The target, an intracellular proteinase inhibitor BsuPI domain-containing protein from Bacillales: MKVVLAFVALLFVIGCQQEEQSQGEGEEMMEEGLYMQADASETDGGIQVESTLGNGGDEPVELRFNTSQRIEIRLFEEGKPEETVYRSSQEMMYNQVIGDLTLEPGEETTFNEEIPSMYLTEGSSYEGEIQVTVAEMDDDKSPTKPSASFTVDM

The starting design, a 68-residue minibinder: NLFSIDQQLQMIQAILEFLIMILLERLKQLKRQGEPDSPEAQAIKADIKTLQTMLRAVIGEKRRRAQQ

Folding the sequences together gives this model.
């Protein structure tokens, strides 16, 4: 067995624990078996946000997107959730290309986005909400979008 | 020719972003020189906060106009 395979499995387990400290609850609150996690850290250029969407259920899930967008991040200062500091769609143009993604049971996919430092204040604490911008899930034309939250200190 | 309101907002946004980036770079230089709390650094931090407030207002207005 290659070290690469062990490393991938470890990242999956670590990611799940970071999201909600699920080690304490074991709550089965995933819609259609999906789960999402997000992690954010300060970088030289701002905040790097990494997120994982996985299928913890026992049936494939088909995701359809109306554009090239996959995630939407909304960032705000702690205690000020109504005052948006950064939103992904305010800074990006998306191609109008329909995309499909099928997640088999146990499969994960990841998304990455960097929030530029020009929106950020040194010494501040931030919270973020991240949502998968899926338009359809299987036969559901108005799905509840998988989402997660994260925090980061500058 | 005249710039539309939306074009004016986009130009202002770009200017604010540029100014903030210049000030962030200067602040980084002061930290490397061991002067992270000098009077110049404090003034730069205050200027950055002011510019960021203006930037958020401009982006907010752009969003409101796009929803009309």
């Amino acid at each position: 067995m290659k070290v690469v395979l062990a490393f991938v499995a470890l990242l999956f387990v670590i990611g799940c624990q970071q999201e909600e400290q699920s080690q304490g609850e074991g709550e089965e609150m995933m819609e259609e078996g999906l789960y999402m996690q997000a992690d954010a850290s300060e970088t030289d250029g701002g905040i790097q946000v990494e997120s994982t969407l996985g299928n913890g259920g026992d049936e494939p899930v088909e995701l359809r997107f109306n554009t090239s967008q996959r995630i939407e991040i909304r960032l705000f200062e702690e205690g000020k959730p109504e005052e948006t500091v950064y939103r992904s769609s305010q800074e990006m143009m998306y191609n109008q290309v329909i995309g499909d993604l099928t997640l088999e049971p146990g499969e994960e996919t990841t998304f990455n986005e960097e929030i530029p430092s020009m929106y950020l204040t040194e010494g501040s604490s931030y919270e973020g909400e991240i949502q998968v911008t899926v338009a359809e899930m299987d036969d559901d034309k108005s799905p509840t979008k998988p989402s997660a939250s994260f925090t980061v200190d500058m | 020719n005249l710039f539309s309101i939306d074009q004016q907002l986009q130009m202002i946004q770009a200017i604010l972003e540029f100014l903030i980036m210049i000030l962030l770079e200067r602040l980084k230089q002061l930290k490397r020189q061991g002067e992270p709390d000098s009077p110049e650094a404090q003034a730069i931090k205050a200027d950055i906060k002011t510019l960021q407030t203006m930037l958020r207002a401009v982006i907010g207005e752009k969003r409101r106009r796009a929803q009309q």

The site takes in two helical stretches of the target, S89 to E91 and S117 to Y119, each followed by a loop, M92 to M93 and L120 to E122. Target E77 and V85 lie on strands, with K80 and T84 in a loop between them. The binder has two helices and, at the outset, no reliably modelled position on the target. Every structure and binding outcome here is computed, and none has been checked by experiment.

## Variant 1

What happens when two basic residues, one on each binder helix, trade identities in K31R+R63K?

Prediction: Predicted affinity decreases, and the start remains the running best. Charge is conserved, although arginine and lysine differ in reach and hydrogen bonding. Neither design can be placed reliably, so contacts cannot explain the loss.

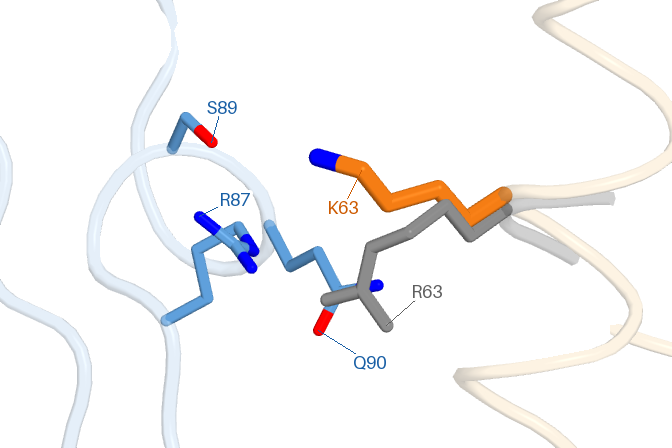
R63K near target R87, S89 and Q90, with the old side chain gray, the new one orange and target residues blue. In every panel, a dashed line is a polar contact in that particular model; a bond that most other predictions lack is treated as absent in the text.

## Variant 2

How does L2I+Q7E fare, reshaping a side chain in the binder's opening loop and adding a negative charge to helix 1?

Prediction: Predicted affinity is about the same, and neither substitution is kept. The binder's placement is uncertain both before and after.

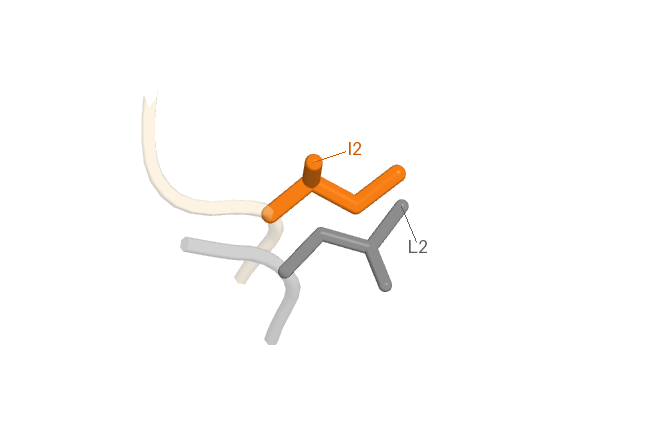
L2I, with no target residue near enough to be drawn.

## Variant 3

What about L27Y+R56L, which puts an aromatic ring on helix 1 and replaces a helix 2 charge with a hydrophobic group?

Prediction: The pair is predicted to diminish binding and is set aside. Without a trustworthy model of the complex, neither substitution can be tied to a lost contact.

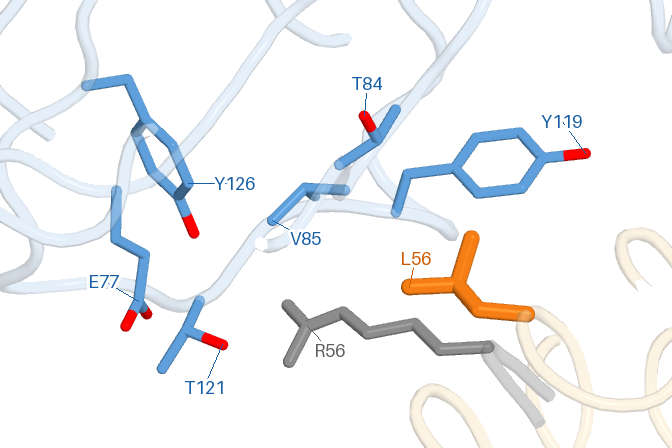
R56L with target E77, V85, Y119 and T121.

## Variant 4

Where does E17Y+Q52N lead, exchanging a helix 1 acid for a ring and shortening a helix 2 amide?

Prediction: Predicted affinity is lower than that of the start. The binder still has no settled position, leaving the cause open.

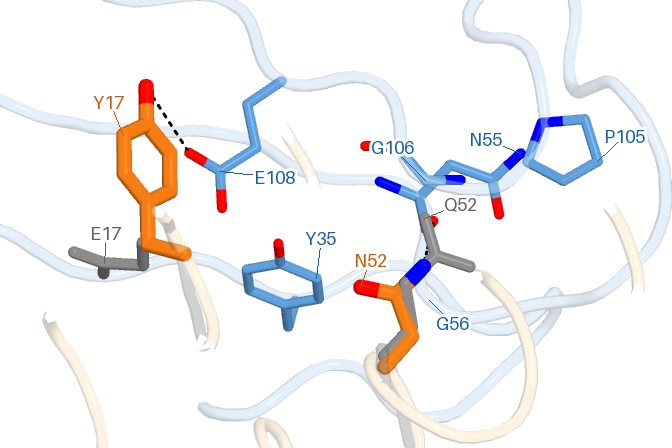
E17Y+Q52N near target Y35, N55 and P105, with the old binder overlaid on the new pose.

## Variant 5

What if both substitutions are conservative and on helix 2, as in Q52N+R63K?

Prediction: Predicted affinity decreases, so the start stays in place. Keeping each residue's chemical class does not guarantee a neutral result, though there are no dependable contacts to say why.

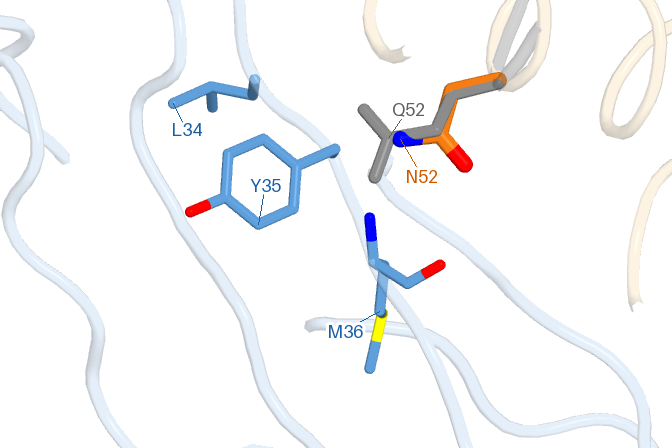
Q52N near target L34, Y35 and M36, with the old binder overlaid on the new pose.

## Variant 6

What follows from L24N+I59V, which makes a helix 1 position polar and trims a hydrophobic side chain on helix 2?

Prediction: Predicted affinity increases greatly, and this variant becomes the running best. The binder now takes a well-defined position, with its N24 hydrogen bonding to the backbone of target L120 and E122. Binder V59 only grazes target Q90, E91 and Y119.

Loops often leave backbone groups free to pair with an amide, an opportunity leucine cannot use. That makes N24 the likelier contributor, although the two substitutions are not tested apart.

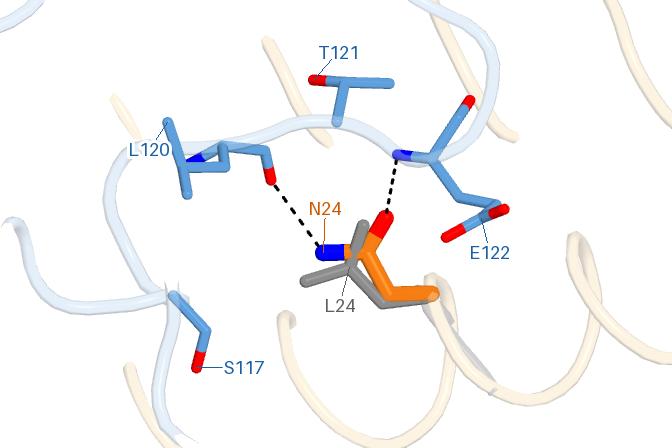
L24N with target S117, L120, T121 and E122, the old binder overlaid on the new pose.

## Variant 7

With N24 and V59 carried forward, how does L27N+R63Y do, bringing another amide to helix 1 and a ring to helix 2?

Prediction: Predicted affinity is far lower. In the running best, binder L27 rests against target E122, and binder R63 against target Q90. The variant cannot be placed reliably, perhaps because it disturbs both stretches of the site at once.

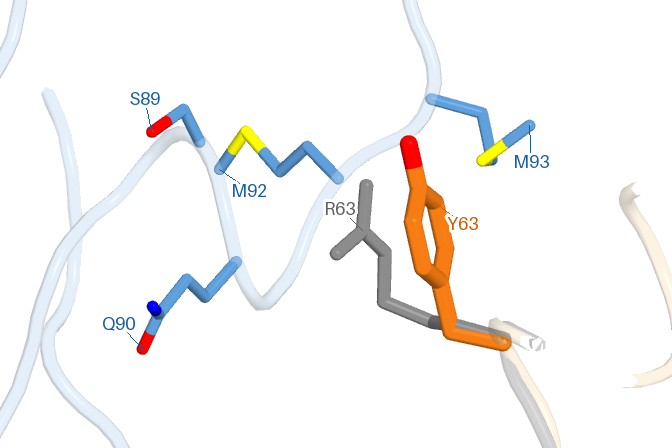
R63Y with target S89, Q90, M92 and M93, the variant overlaid on the earlier pose.

## Variant 8

What does N24Y+I48V do by enlarging a side chain on helix 1 and shrinking one on helix 2?

Prediction: It is predicted to diminish binding sharply, and the complex becomes uncertain. Tyrosine removes the amide that bonds to the target loop, while valine shortens binder I48, which lies against target T121. The result fits a preference for a small polar residue at binder position 24, but either substitution could contribute.

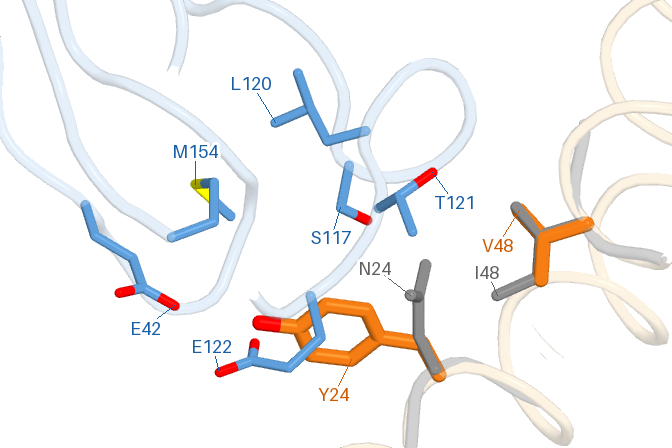
N24Y+I48V near target S117, L120, T121 and E122, the variant overlaid on the earlier pose.

## Variant 9

How about P36E+Q52N, changing the binder's connecting loop and taking one methylene from a helix 2 amide?

Prediction: Predicted affinity decreases steeply, with no dependable placement left. Binder P36 has no consistent target contact, whereas Q52 hydrogen bonds to the backbone of target M118, Y119 and L120 and leans on Y119. Asparagine may be too short to reach, though losing proline could also loosen the binder's loop.

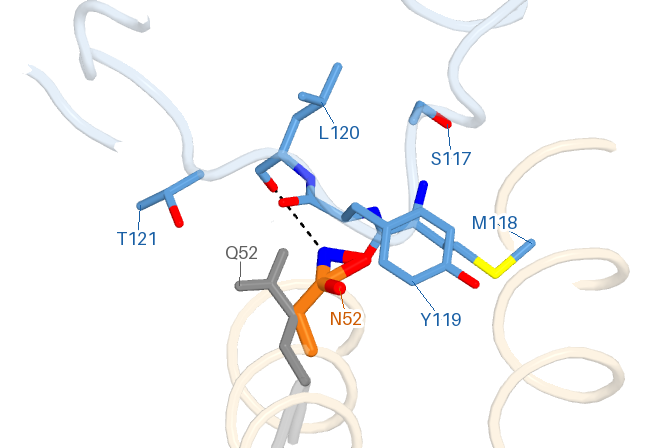
Q52N beside target S117 through T121.

## Variant 10

What comes of K45R+R56A, which adds an arginine at one point on helix 2 and removes one at another?

Prediction: Predicted affinity is much lower. Binder R45 keeps the lysine's contact with target T121 and adds a hydrogen bond to the E122 backbone, but A56 loses the arginine's contact with target Y119. The binder shifts, and its Q52 and L55 also stop packing against Y119. One new bond apparently cannot make up for the lost packing around this ring.

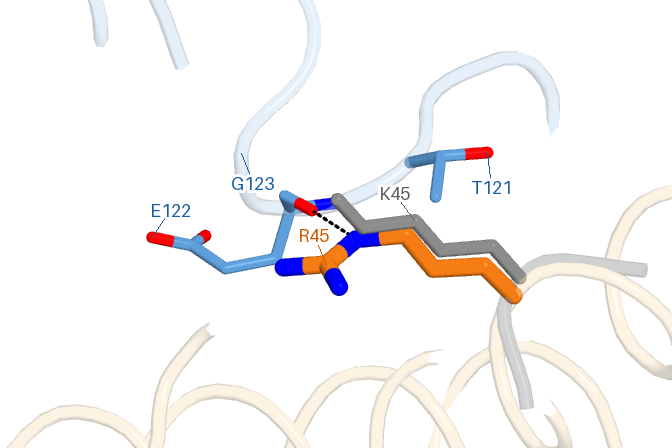
K45R with target T121, E122 and G123.

## Variant 11

What is the effect of L27D+L55F, replacing a helix 1 leucine with an acid and a helix 2 leucine with a ring?

Prediction: Predicted affinity decreases greatly, and the binder's position is no longer clear. Aspartate would bring negative charge to where binder L27 meets the acidic target E122. Phenylalanine may be too bulky where binder L55 fits against target M118 and Y119. Either could account for the loss.

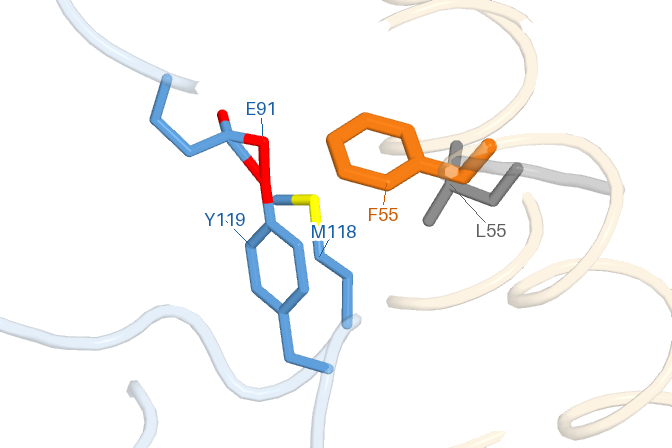
L55F with target E91, M118 and Y119.

## Variant 12

How does K28R+R63K turn out, swapping basic residues on the two helices?

Prediction: The pair is predicted to boost binding and gives the new running best. Binder R28 keeps the lysine's contact with target E122 and adds a salt bridge to it. Binder K63 still lies against target Q90, but also touches M93 and hydrogen bonds to the backbone of S89 and M92.

Lysine's compact ammonium group may suit the carbonyls at the end of this target helix. R63K also appears in variants 1 and 5, so any benefit probably depends on its partner substitution or on an already well-seated binder.

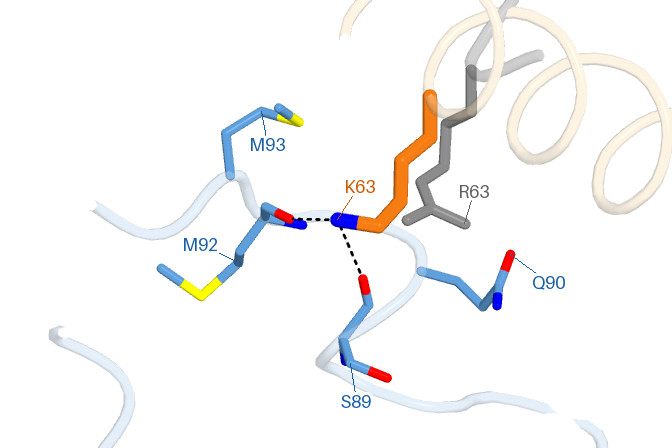
R63K with target S89, Q90, M92 and M93.

## Variant 13

With R28 and K63 also carried forward, what does L27R+R28E do to neighboring positions on helix 1?

Prediction: Predicted affinity is far lower, and no reliable complex emerges. Binder L27 and R28 both contact target E122 in the running best. Glutamate at 28 would turn a salt bridge into repulsion, and an arginine next door does not appear to compensate.

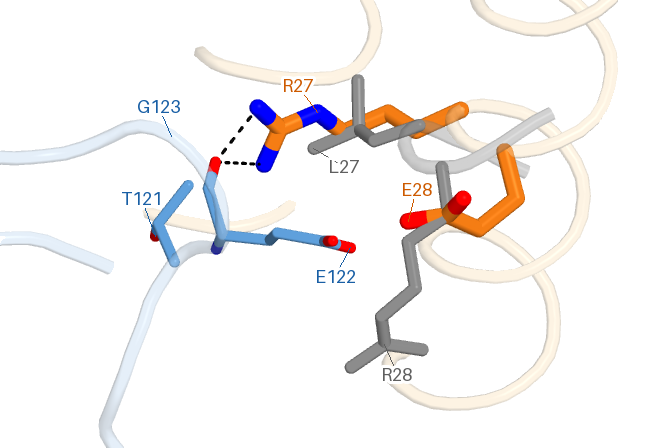
L27R+R28E with target T121, E122 and G123.

## Variant 14

What happens when E17L+R56A replaces a charged residue on each helix with a nonpolar one?

Prediction: These substitutions are predicted to diminish binding severely, leaving the placement unresolved. Binder E17 lies against target M118, while R56 contacts target Y119 and hydrogen bonds to the V85 backbone. Alanine is too short for either job of R56. Together with variant 10, this suggests the arginine matters, though R56A is never tested alone.

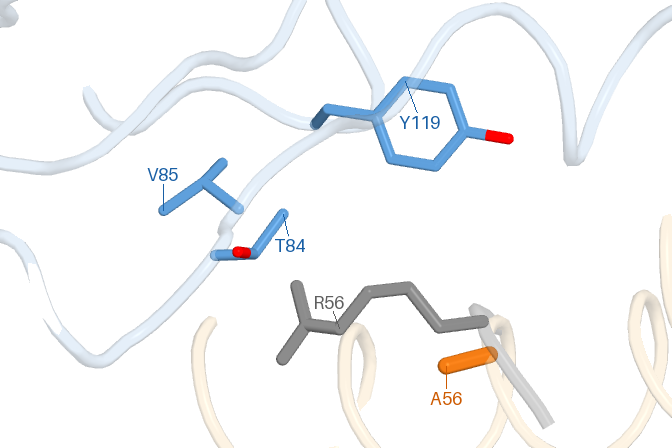
R56A with target T84, V85 and Y119.

## Variant 15

Where does R28K+A66Q land, restoring a helix 1 lysine and adding an amide late in helix 2?

Prediction: Predicted affinity is essentially unchanged, and the running best stands. Binder K28 still touches target E122 without the salt bridge, and Q66 brushes target M93, where alanine has no steady contact. The bridge therefore seems dispensable, pointing to K63 as the likelier source of the gain in variant 12, unless Q66 masks a loss.

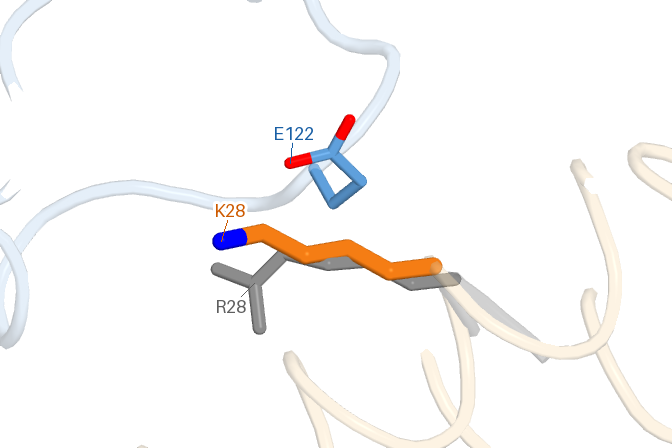
R28K with target E122.

## Variant 16

What should we expect from K45T+Q52Y, one smaller and one larger side chain on helix 2?

Prediction: Predicted affinity decreases sharply, and the binder loses its defined position. Its K45 only skims target T121 and E122, so the stronger suspect is the loss of binder Q52 and its backbone hydrogen bonds. A rigid tyrosine is unlikely to reproduce them, though threonine may also weaken the helix.

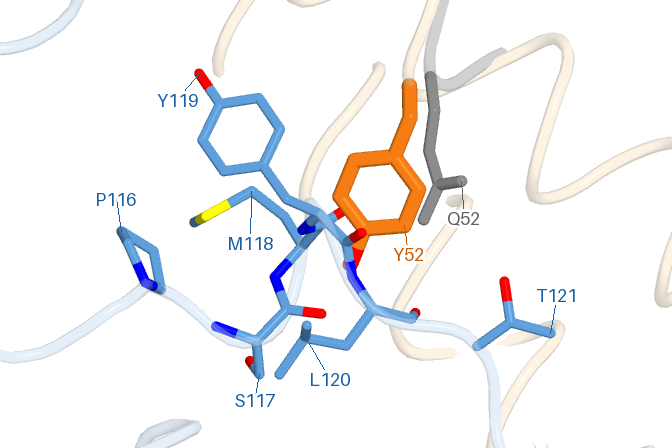
Q52Y beside target P116 through T121, the variant overlaid on the earlier pose.

## Variant 17

How does G60R+K63R perform, placing two arginines on helix 2?

Prediction: Predicted affinity is lower, and the pair is not kept. Binder R60, like the glycine, makes only glancing contact with target Q90. Binder R63 retains the bond to target S89 and the contact with Q90, but loses those with M92 and M93. This supports lysine at 63, although R60 may share the cost.

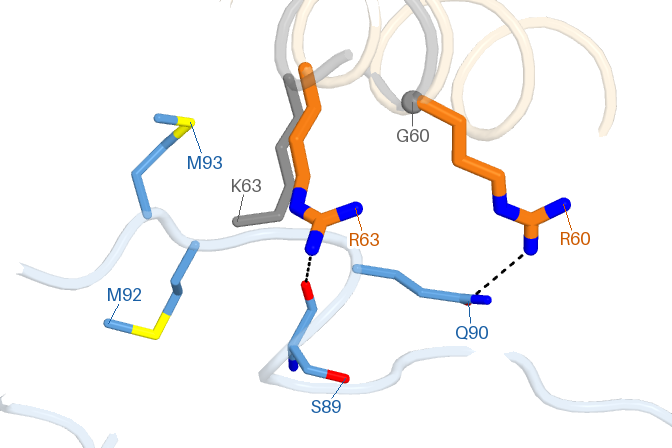
G60R+K63R with target S89, Q90, M92 and M93.

## What the target wants

The best design overall is variant 12, which carries L24N+K28R+I59V+R63K and has far higher predicted affinity than the start.

Its sequence: NLFSIDQQLQMIQAILEFLIMILNERLRQLKRQGEPDSPEAQAIKADIKTLQTMLRAVVGEKKRRAQQ

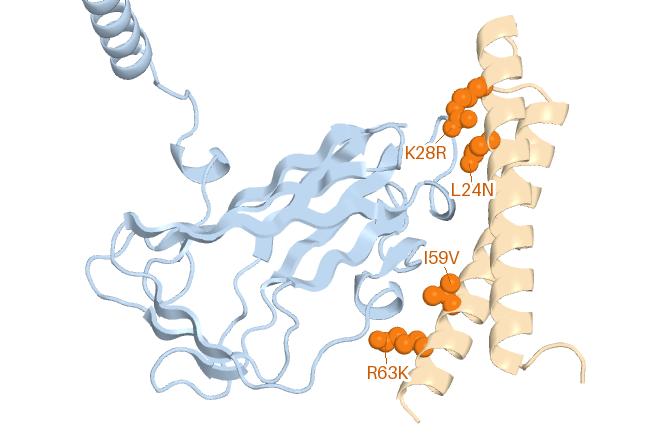
The whole final complex, with the target pale blue, the binder pale orange and side chains that differ from the start as orange spheres.

The predictions favor polar side chains sized to reach the target's backbone. Binder N24 pairs with target L120 and E122, binder Q52 with target M118 through L120, and binder K63 with target S89 and M92. Binder R56 reaches the backbone of target V85 while lying against Y119.

Around these bonds, the models favor close packing by aliphatic groups. Binder E17, I20 and L55 meet target M118, with L55 also against Y119. Binder I48 meets target T121, L27 meets target E122, and Q67 meets target M93. Basic side chains suit target E122, which forms salt bridges with binder R28 and K31, though lysine appears adequate at 28. Binder K49 sits near target K80, a possible repulsion that no variant tests.

The predictions disfavor variants with tyrosine at binder position 24 or 52, a shorter amide at 52, acids at 27 or 28, phenylalanine at 55, or alanine at 56. Because the substitutions come in pairs, each of these cautions is an inference.